Researcher: The target is a MarR family transcriptional regulator: MTEDELFNRRTLGMRMAMVVRQWRAIIDDAVTDTGLTQSSWTVMMQLSLLGDNVSVSELAEVQGIELPPLMRTLAQLEKQGYLLRTISPYDKRCRLLQLTPKGRALLQTLTEVIEACQQRVTQNIPAADMDTFSNTLNQLACNMRHLRK

The starting binder is: RRRRRRRRRRLQRLFDRELFQFFSRFYRFVERFRRRHGGGNSRESRRAIFFNFLVRMSNFLKDNSELFDLLEEEEEEEEEEEEE

Modeller: All structures and binding outcomes here are computed predictions, and none comes from a laboratory measurement.

Researcher: What happens with leucine in place of the binder's Ser24, tyrosine in place of Phe26 and glutamine in place of Phe53?

Modeller: This mutant is expected to reduce affinity. Positions 24 and 26 lie in the binder's first helix and 53 in its second. Neither design is placed reliably on the target, so contacts offer no explanation. The start remains the reference, meaning the best design so far.

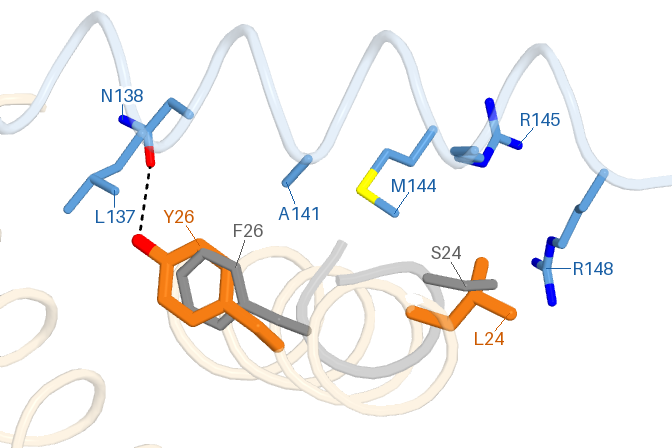
Leucine in place of Ser24 and tyrosine in place of Phe26 near target Asn138 and Arg145, with old side chains gray, new ones orange and target residues blue. In every panel, a dashed line is a polar contact in that particular model; the text goes by what most predictions agree on, which may be fewer bonds.

Researcher: And isoleucine in place of Phe51, in the second helix?

Modeller: Predicted affinity is about the same. Isoleucine only grazes target Met45 and Gln118, and the edit is not kept.

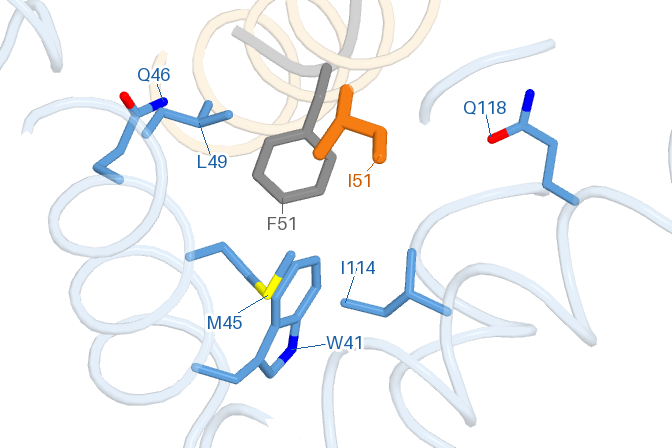
Isoleucine in place of Phe51, with target Met45 and Gln118.

Researcher: What about leucine in place of Phe50, next door?

Modeller: Affinity is expected to stay roughly level. Leucine rests against target Phe133 and Ser134 without evident benefit, so the reference stands.

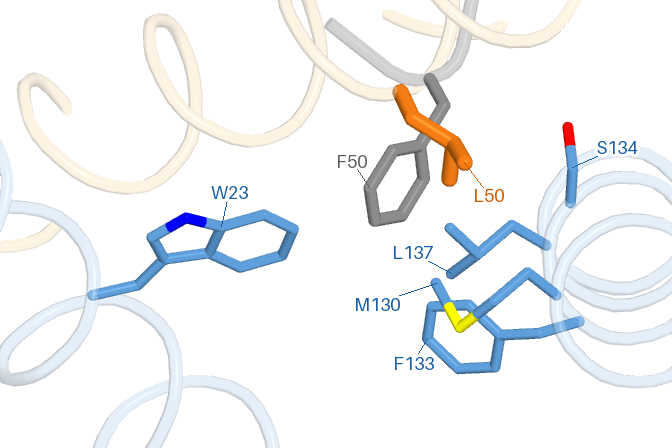
Leucine in place of Phe50, with target Phe133 and Ser134.

Researcher: And tyrosine in place of Phe26 alone?

Modeller: That is expected to enhance affinity greatly. Where the binder had no dependable placement, Tyr26 now lies against target Ala141 and hydrogen-bonds to Asn138. The added hydroxyl plausibly anchors the helix, and the companion edits at 24 or 53 probably masked this earlier. This mutant becomes the reference.

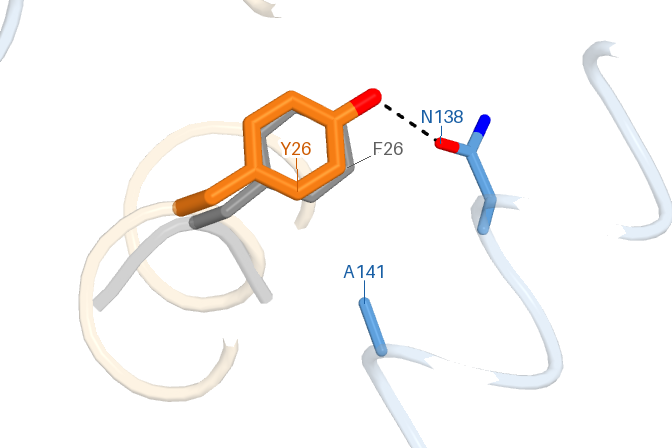
Tyrosine in place of Phe26, with target Asn138 and Ala141.

Researcher: How about tryptophan in place of Phe23, aspartate in place of Tyr27 and glutamate in place of Lys62?

Modeller: Together they are expected to reduce affinity sharply. In the reference's first helix, Phe23 nestles among target Met16, Leu137, Ala141 and Met144, and Tyr27 covers target Ala141, Cys142 and Arg145. Lys62 merely brushes the target. The mutant has no reliable placement, and no single edit can be blamed.

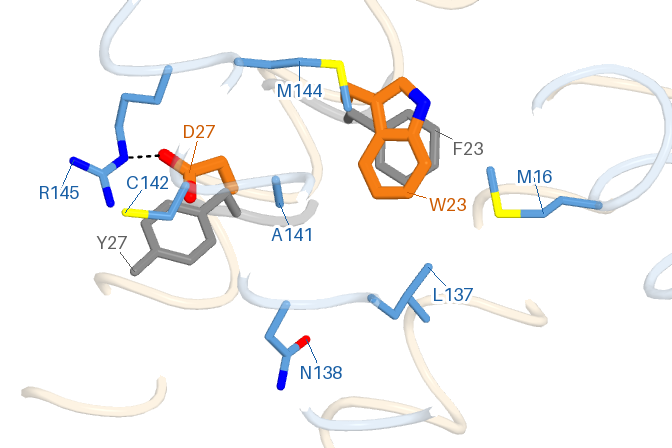
Tryptophan in place of Phe23 and aspartate in place of Tyr27, with target Met16, Ala141 and Arg145.

Researcher: What of arginine in place of Phe15, valine in place of Tyr27 and alanine in place of Phe51?

Modeller: A large reduction in affinity is expected. The reference sets Phe15 against target Met14, and Phe51 against target Trp41, Met45 and Leu49. Removing these rings along with Tyr27's probably strips away hydrophobic packing, and the binder's placement becomes uncertain.

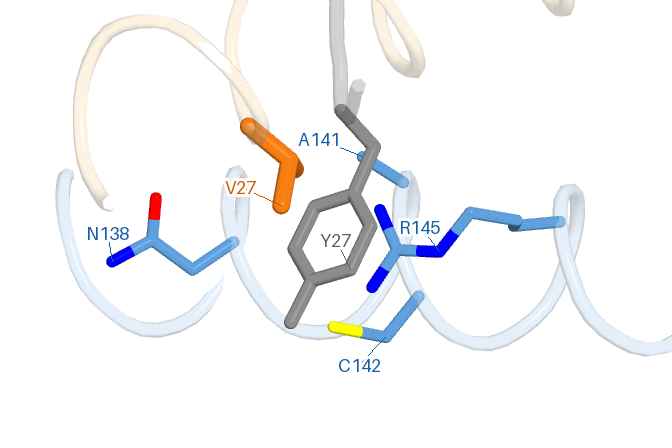
Valine in place of Tyr27, with target Ala141, Cys142 and Arg145.

Researcher: And aspartate in place of Glu31, glutamine in place of Arg32 and asparagine in place of Glu76?

Modeller: These are expected to reduce affinity greatly. Beforehand, Glu31 forms a salt bridge with target Arg145, Arg32 has no lasting partner and Glu76 skims target Arg10. The shorter aspartate might miss that bridge, but the mutant's placement is too uncertain to tell.

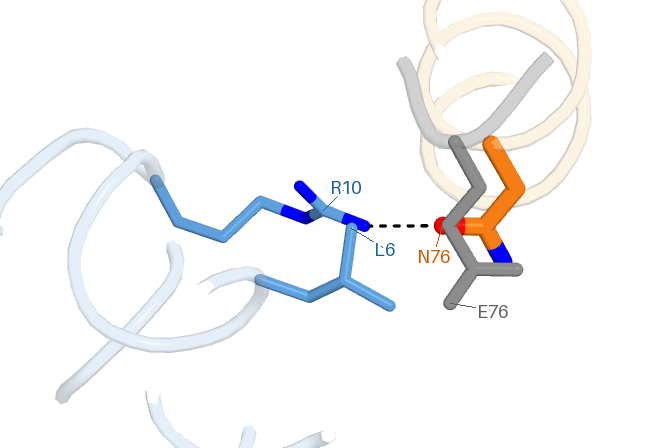
Asparagine in place of Glu76, with target Leu6 and Arg10.

Researcher: What does tyrosine in place of each of Phe50, Phe68 and Glu82 do?

Modeller: It is expected to reduce affinity steeply, leaving no clear binding arrangement. In the reference, Phe50 meets target Trp23, Phe133 and Leu137, Phe68 meets target Met14, Ala17, Met18 and Arg21, and Glu82 pairs with target Arg9. Burying hydroxyls in largely nonpolar patches could be costly, as could losing the salt bridge.

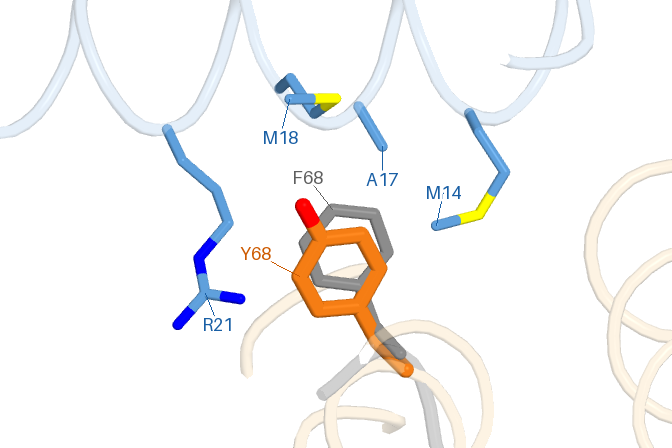
Tyrosine in place of Phe68, with target Met14, Ala17, Met18 and Arg21.

Researcher: Suppose we take tryptophan in place of Phe23 and aspartate in place of Tyr27, leaving Lys62 alone?

Modeller: Expected affinity again falls far below the reference. The binder finds no settled position, so the earlier loss does not require the edit at 62. These two edits remain entangled.

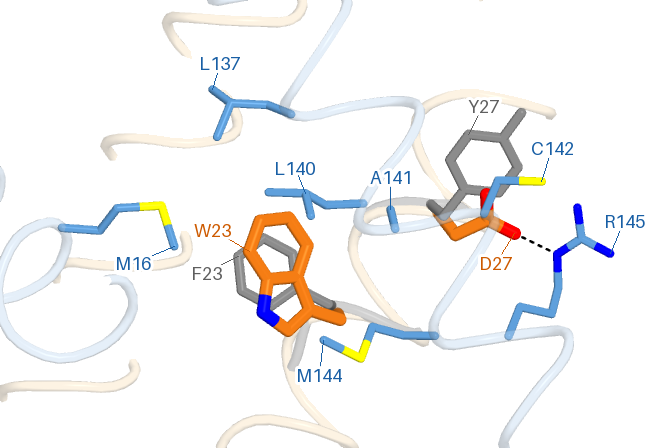
Tryptophan in place of Phe23 and aspartate in place of Tyr27, with target Leu137, Met144 and Arg145.

Researcher: And glutamine in place of Phe20 with tryptophan in place of Phe23?

Modeller: This pair is also expected to reduce affinity greatly. Phe20 normally leans on target Met144 and Arg148, whereas the mutant cannot be placed with confidence. Every mutant with tryptophan at 23 fares badly, suggesting it is too bulky, though it never appears alone.

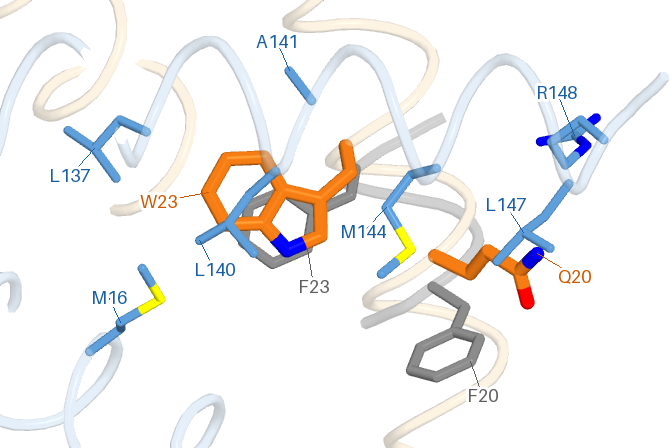
Glutamine in place of Phe20 and tryptophan in place of Phe23, with target Met16, Met144 and Arg148.

Researcher: What about phenylalanine in place of Arg43 and arginine in place of Glu83?

Modeller: Reduced affinity is expected. Position 43 has no lasting target contact either way. At the second helix's far end, Glu83 hydrogen-bonds to the backbone of target Met1, while arginine only grazes that residue and target Leu6. That loss may outweigh a new salt bridge from binder Arg47 to target Glu115.

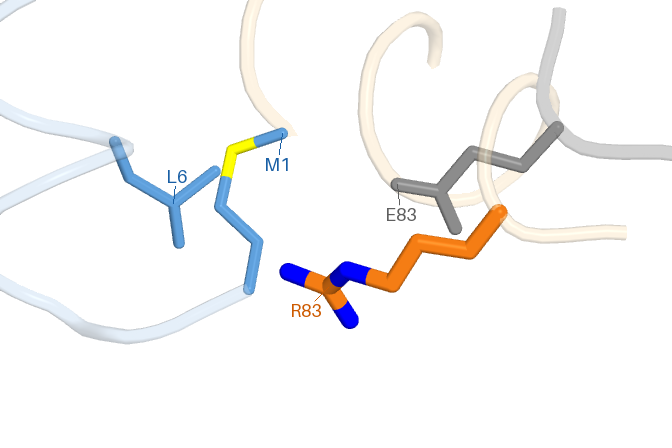
Arginine in place of Glu83, with target Met1 and Leu6.

Researcher: And tryptophan in place of Phe50 with phenylalanine in place of Leu54?

Modeller: They are expected to reduce affinity. Position 54 still touches target Val20 and Trp23, but position 50 shifts from target Trp23, Phe133 and Leu137 to Met130 and Ser134. Binder Phe53 also leaves target Val20, hinting that the added bulk displaces the helix.

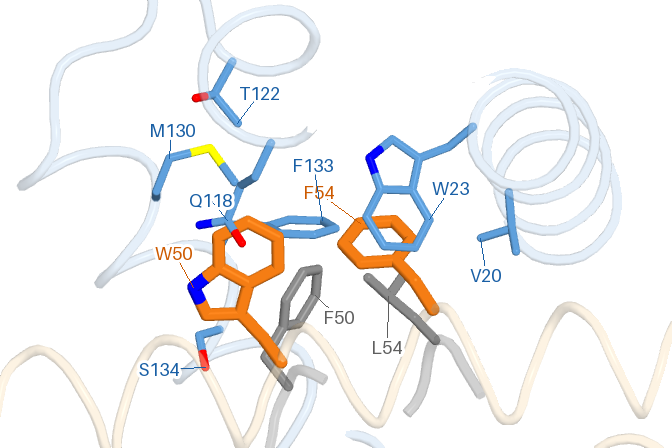
Tryptophan in place of Phe50 and phenylalanine in place of Leu54, with target Val20, Trp23 and Met130.

Researcher: How does phenylalanine in place of Ile49 fare?

Modeller: Predicted affinity drops. Either side chain only brushes target Asn138, but binder Tyr26 loses its hydrogen bond to that residue, and binder Glu31 its salt bridge to target Arg145. The larger ring may disturb the first helix indirectly.

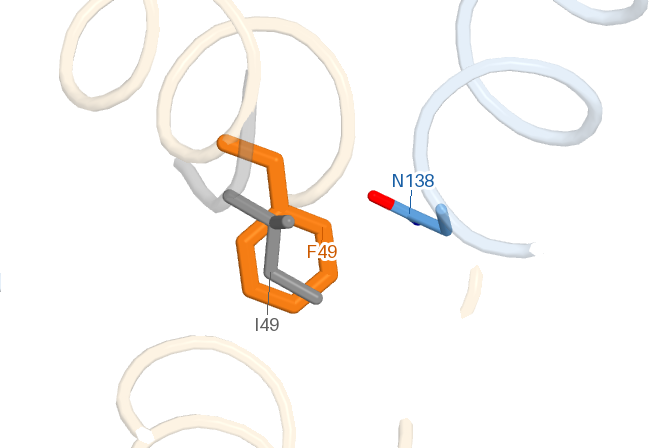
Phenylalanine in place of Ile49, with target Asn138.

Researcher: What about alanine in place of Val55 and glutamate in place of Asp69?

Modeller: These are expected to reduce affinity markedly. Val55 sits against target Thr42, which alanine scarcely reaches. Asp69 forms a salt bridge with target Arg21, whereas glutamate finds no steady partner despite having the same charge. Side-chain length may matter at either site.

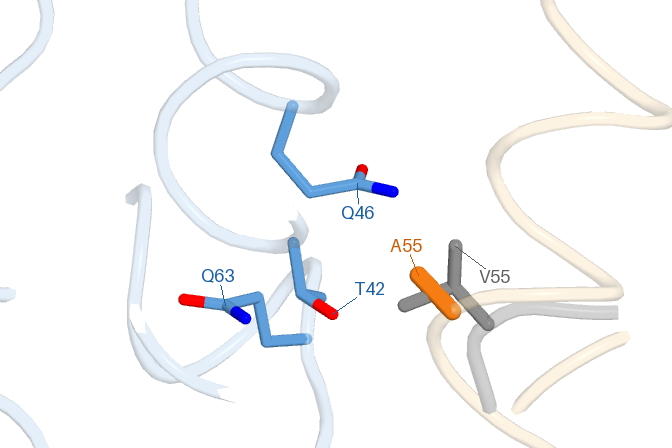
Alanine in place of Val55, with target Thr42 and Gln46.

Researcher: And aspartate in place of Ser24, isoleucine in place of Glu72 and leucine in place of Glu77?

Modeller: This mutant is expected to enhance affinity and becomes the reference. Position 24 trades hydrogen bonds with target Arg145 for a salt bridge. Position 72 gives up its bridge to target Arg21 for glancing contact with Arg10, Met14 and Met18, and 77 stays unengaged. The new charge pair may drive the gain, but it is not isolated.

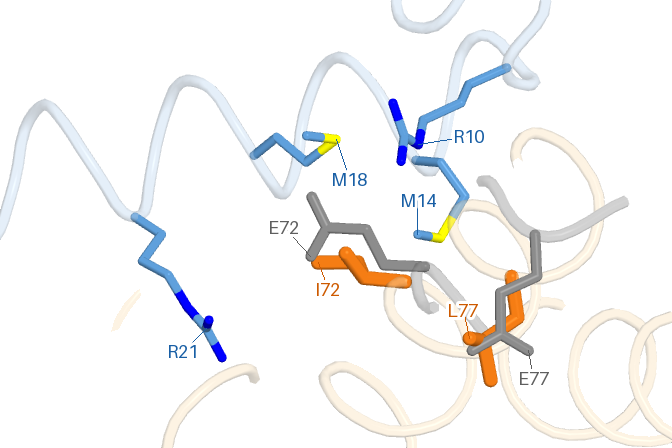
Isoleucine in place of Glu72 and leucine in place of Glu77, with target Arg10, Met14, Met18 and Arg21.

Researcher: What of leucine in place of Phe50 now, with valine in place of Leu61?

Modeller: Enhanced affinity is expected, and both edits carry forward. Leu50 touches target Phe133 and Ser134, a smaller patch than phenylalanine covered, while Val61 retains target Ala17 and Arg21. Binder Phe51 gains target Trp23, so smaller side chains may let the helix resettle. Leu50 was neutral in the starting design, so any benefit from it seems to depend on context.

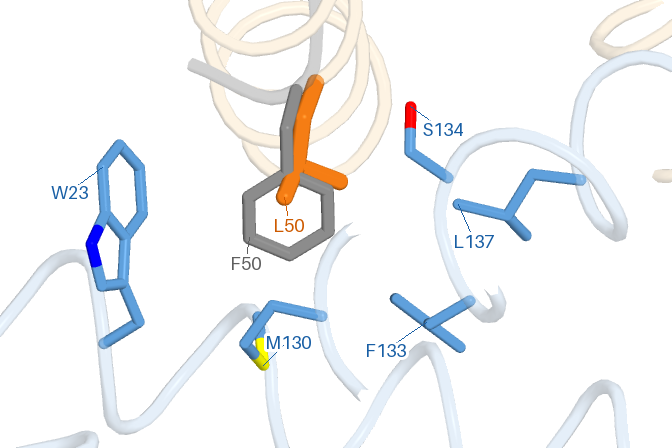
Leucine in place of Phe50, with target Trp23, Phe133 and Ser134.

Researcher: And aspartate in place of Tyr27 with arginine in place of Glu31?

Modeller: The pair is expected to enhance affinity, giving a new reference. Asp27 keeps contact with target Ala141 and forms a salt bridge to Arg145, as binder Asp24 loses its own. Glu31 had no steady partner by now, and Arg31 lies against target Arg145 despite their like charges. Asp27's earlier poor showings may therefore reflect the accompanying tryptophan, although the background also differs.

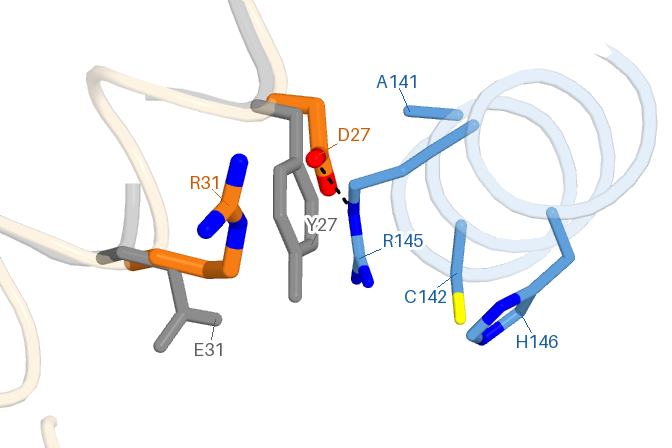
Aspartate in place of Tyr27 and arginine in place of Glu31, with target Ala141 and Arg145.

Researcher: How about threonine in place of Asp27 and glutamine in place of Asn59?

Modeller: That is expected to reduce affinity greatly. Threonine touches target Arg145 but cannot form the salt bridge. Asn59 hydrogen-bonds to target Arg24 and the Gln63 backbone, while glutamine only skims the surface. Binder Arg32 and Arg36 also lose their bridges to target Glu61 and Glu58. Either edit could be responsible.

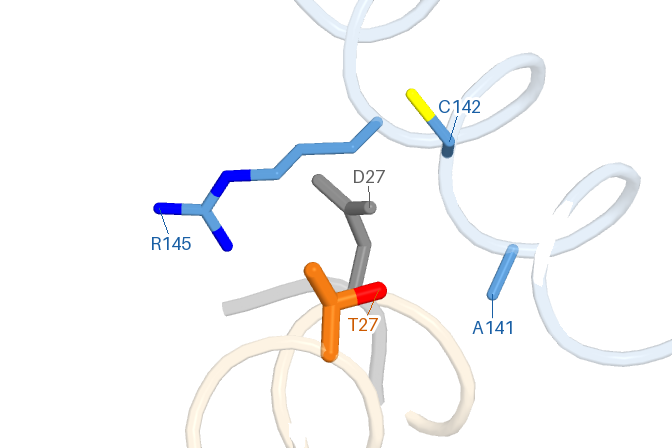
Threonine in place of Asp27, with target Ala141, Cys142 and Arg145.

Researcher: Which design is best overall?

Modeller: The reference carrying Asp24, Tyr26, Asp27, Arg31, Leu50, Val61, Ile72 and Leu77, whose predicted affinity is far above the start's: RRRRRRRRRRLQRLFDRELFQFFDRYDRFVRRFRRRHGGGNSRESRRAILFNFLVRMSNFVKDNSELFDLLIEEEELEEEEEEE

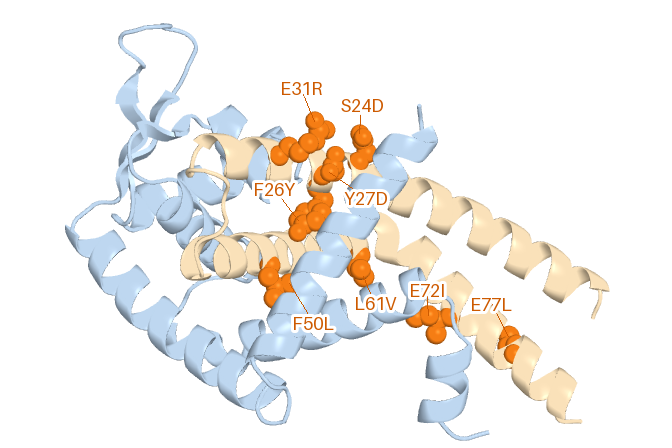
The final complex, with the target pale blue, the binder pale orange and side chains that differ from the start as orange spheres.

Researcher: What does this target want from a binder?

Modeller: Most clearly, the predictions favor tyrosine at binder position 26, hydrogen-bonding to target Asn138. Less directly, they favor phenylalanines at 15, 20, 23, 51 and 68 against the target's methionine-rich surfaces, and modest aliphatic side chains at 50, 54, 55 and 61.

Around that core, they favor polar groups of suitable reach: Asp27 for target Arg145, Asn59 for target Arg24, Asp69 for target Arg21, arginines at 32 and 36 for target Glu61 and Glu58, and an acidic tail for target Arg9 and Arg10.

They disfavor extra bulk at binder positions 23, 49, 50 and 54, removing the core phenylalanines, and lengthening Asn59 or Asp69. Apart from position 49, those cautions rest on combined edits.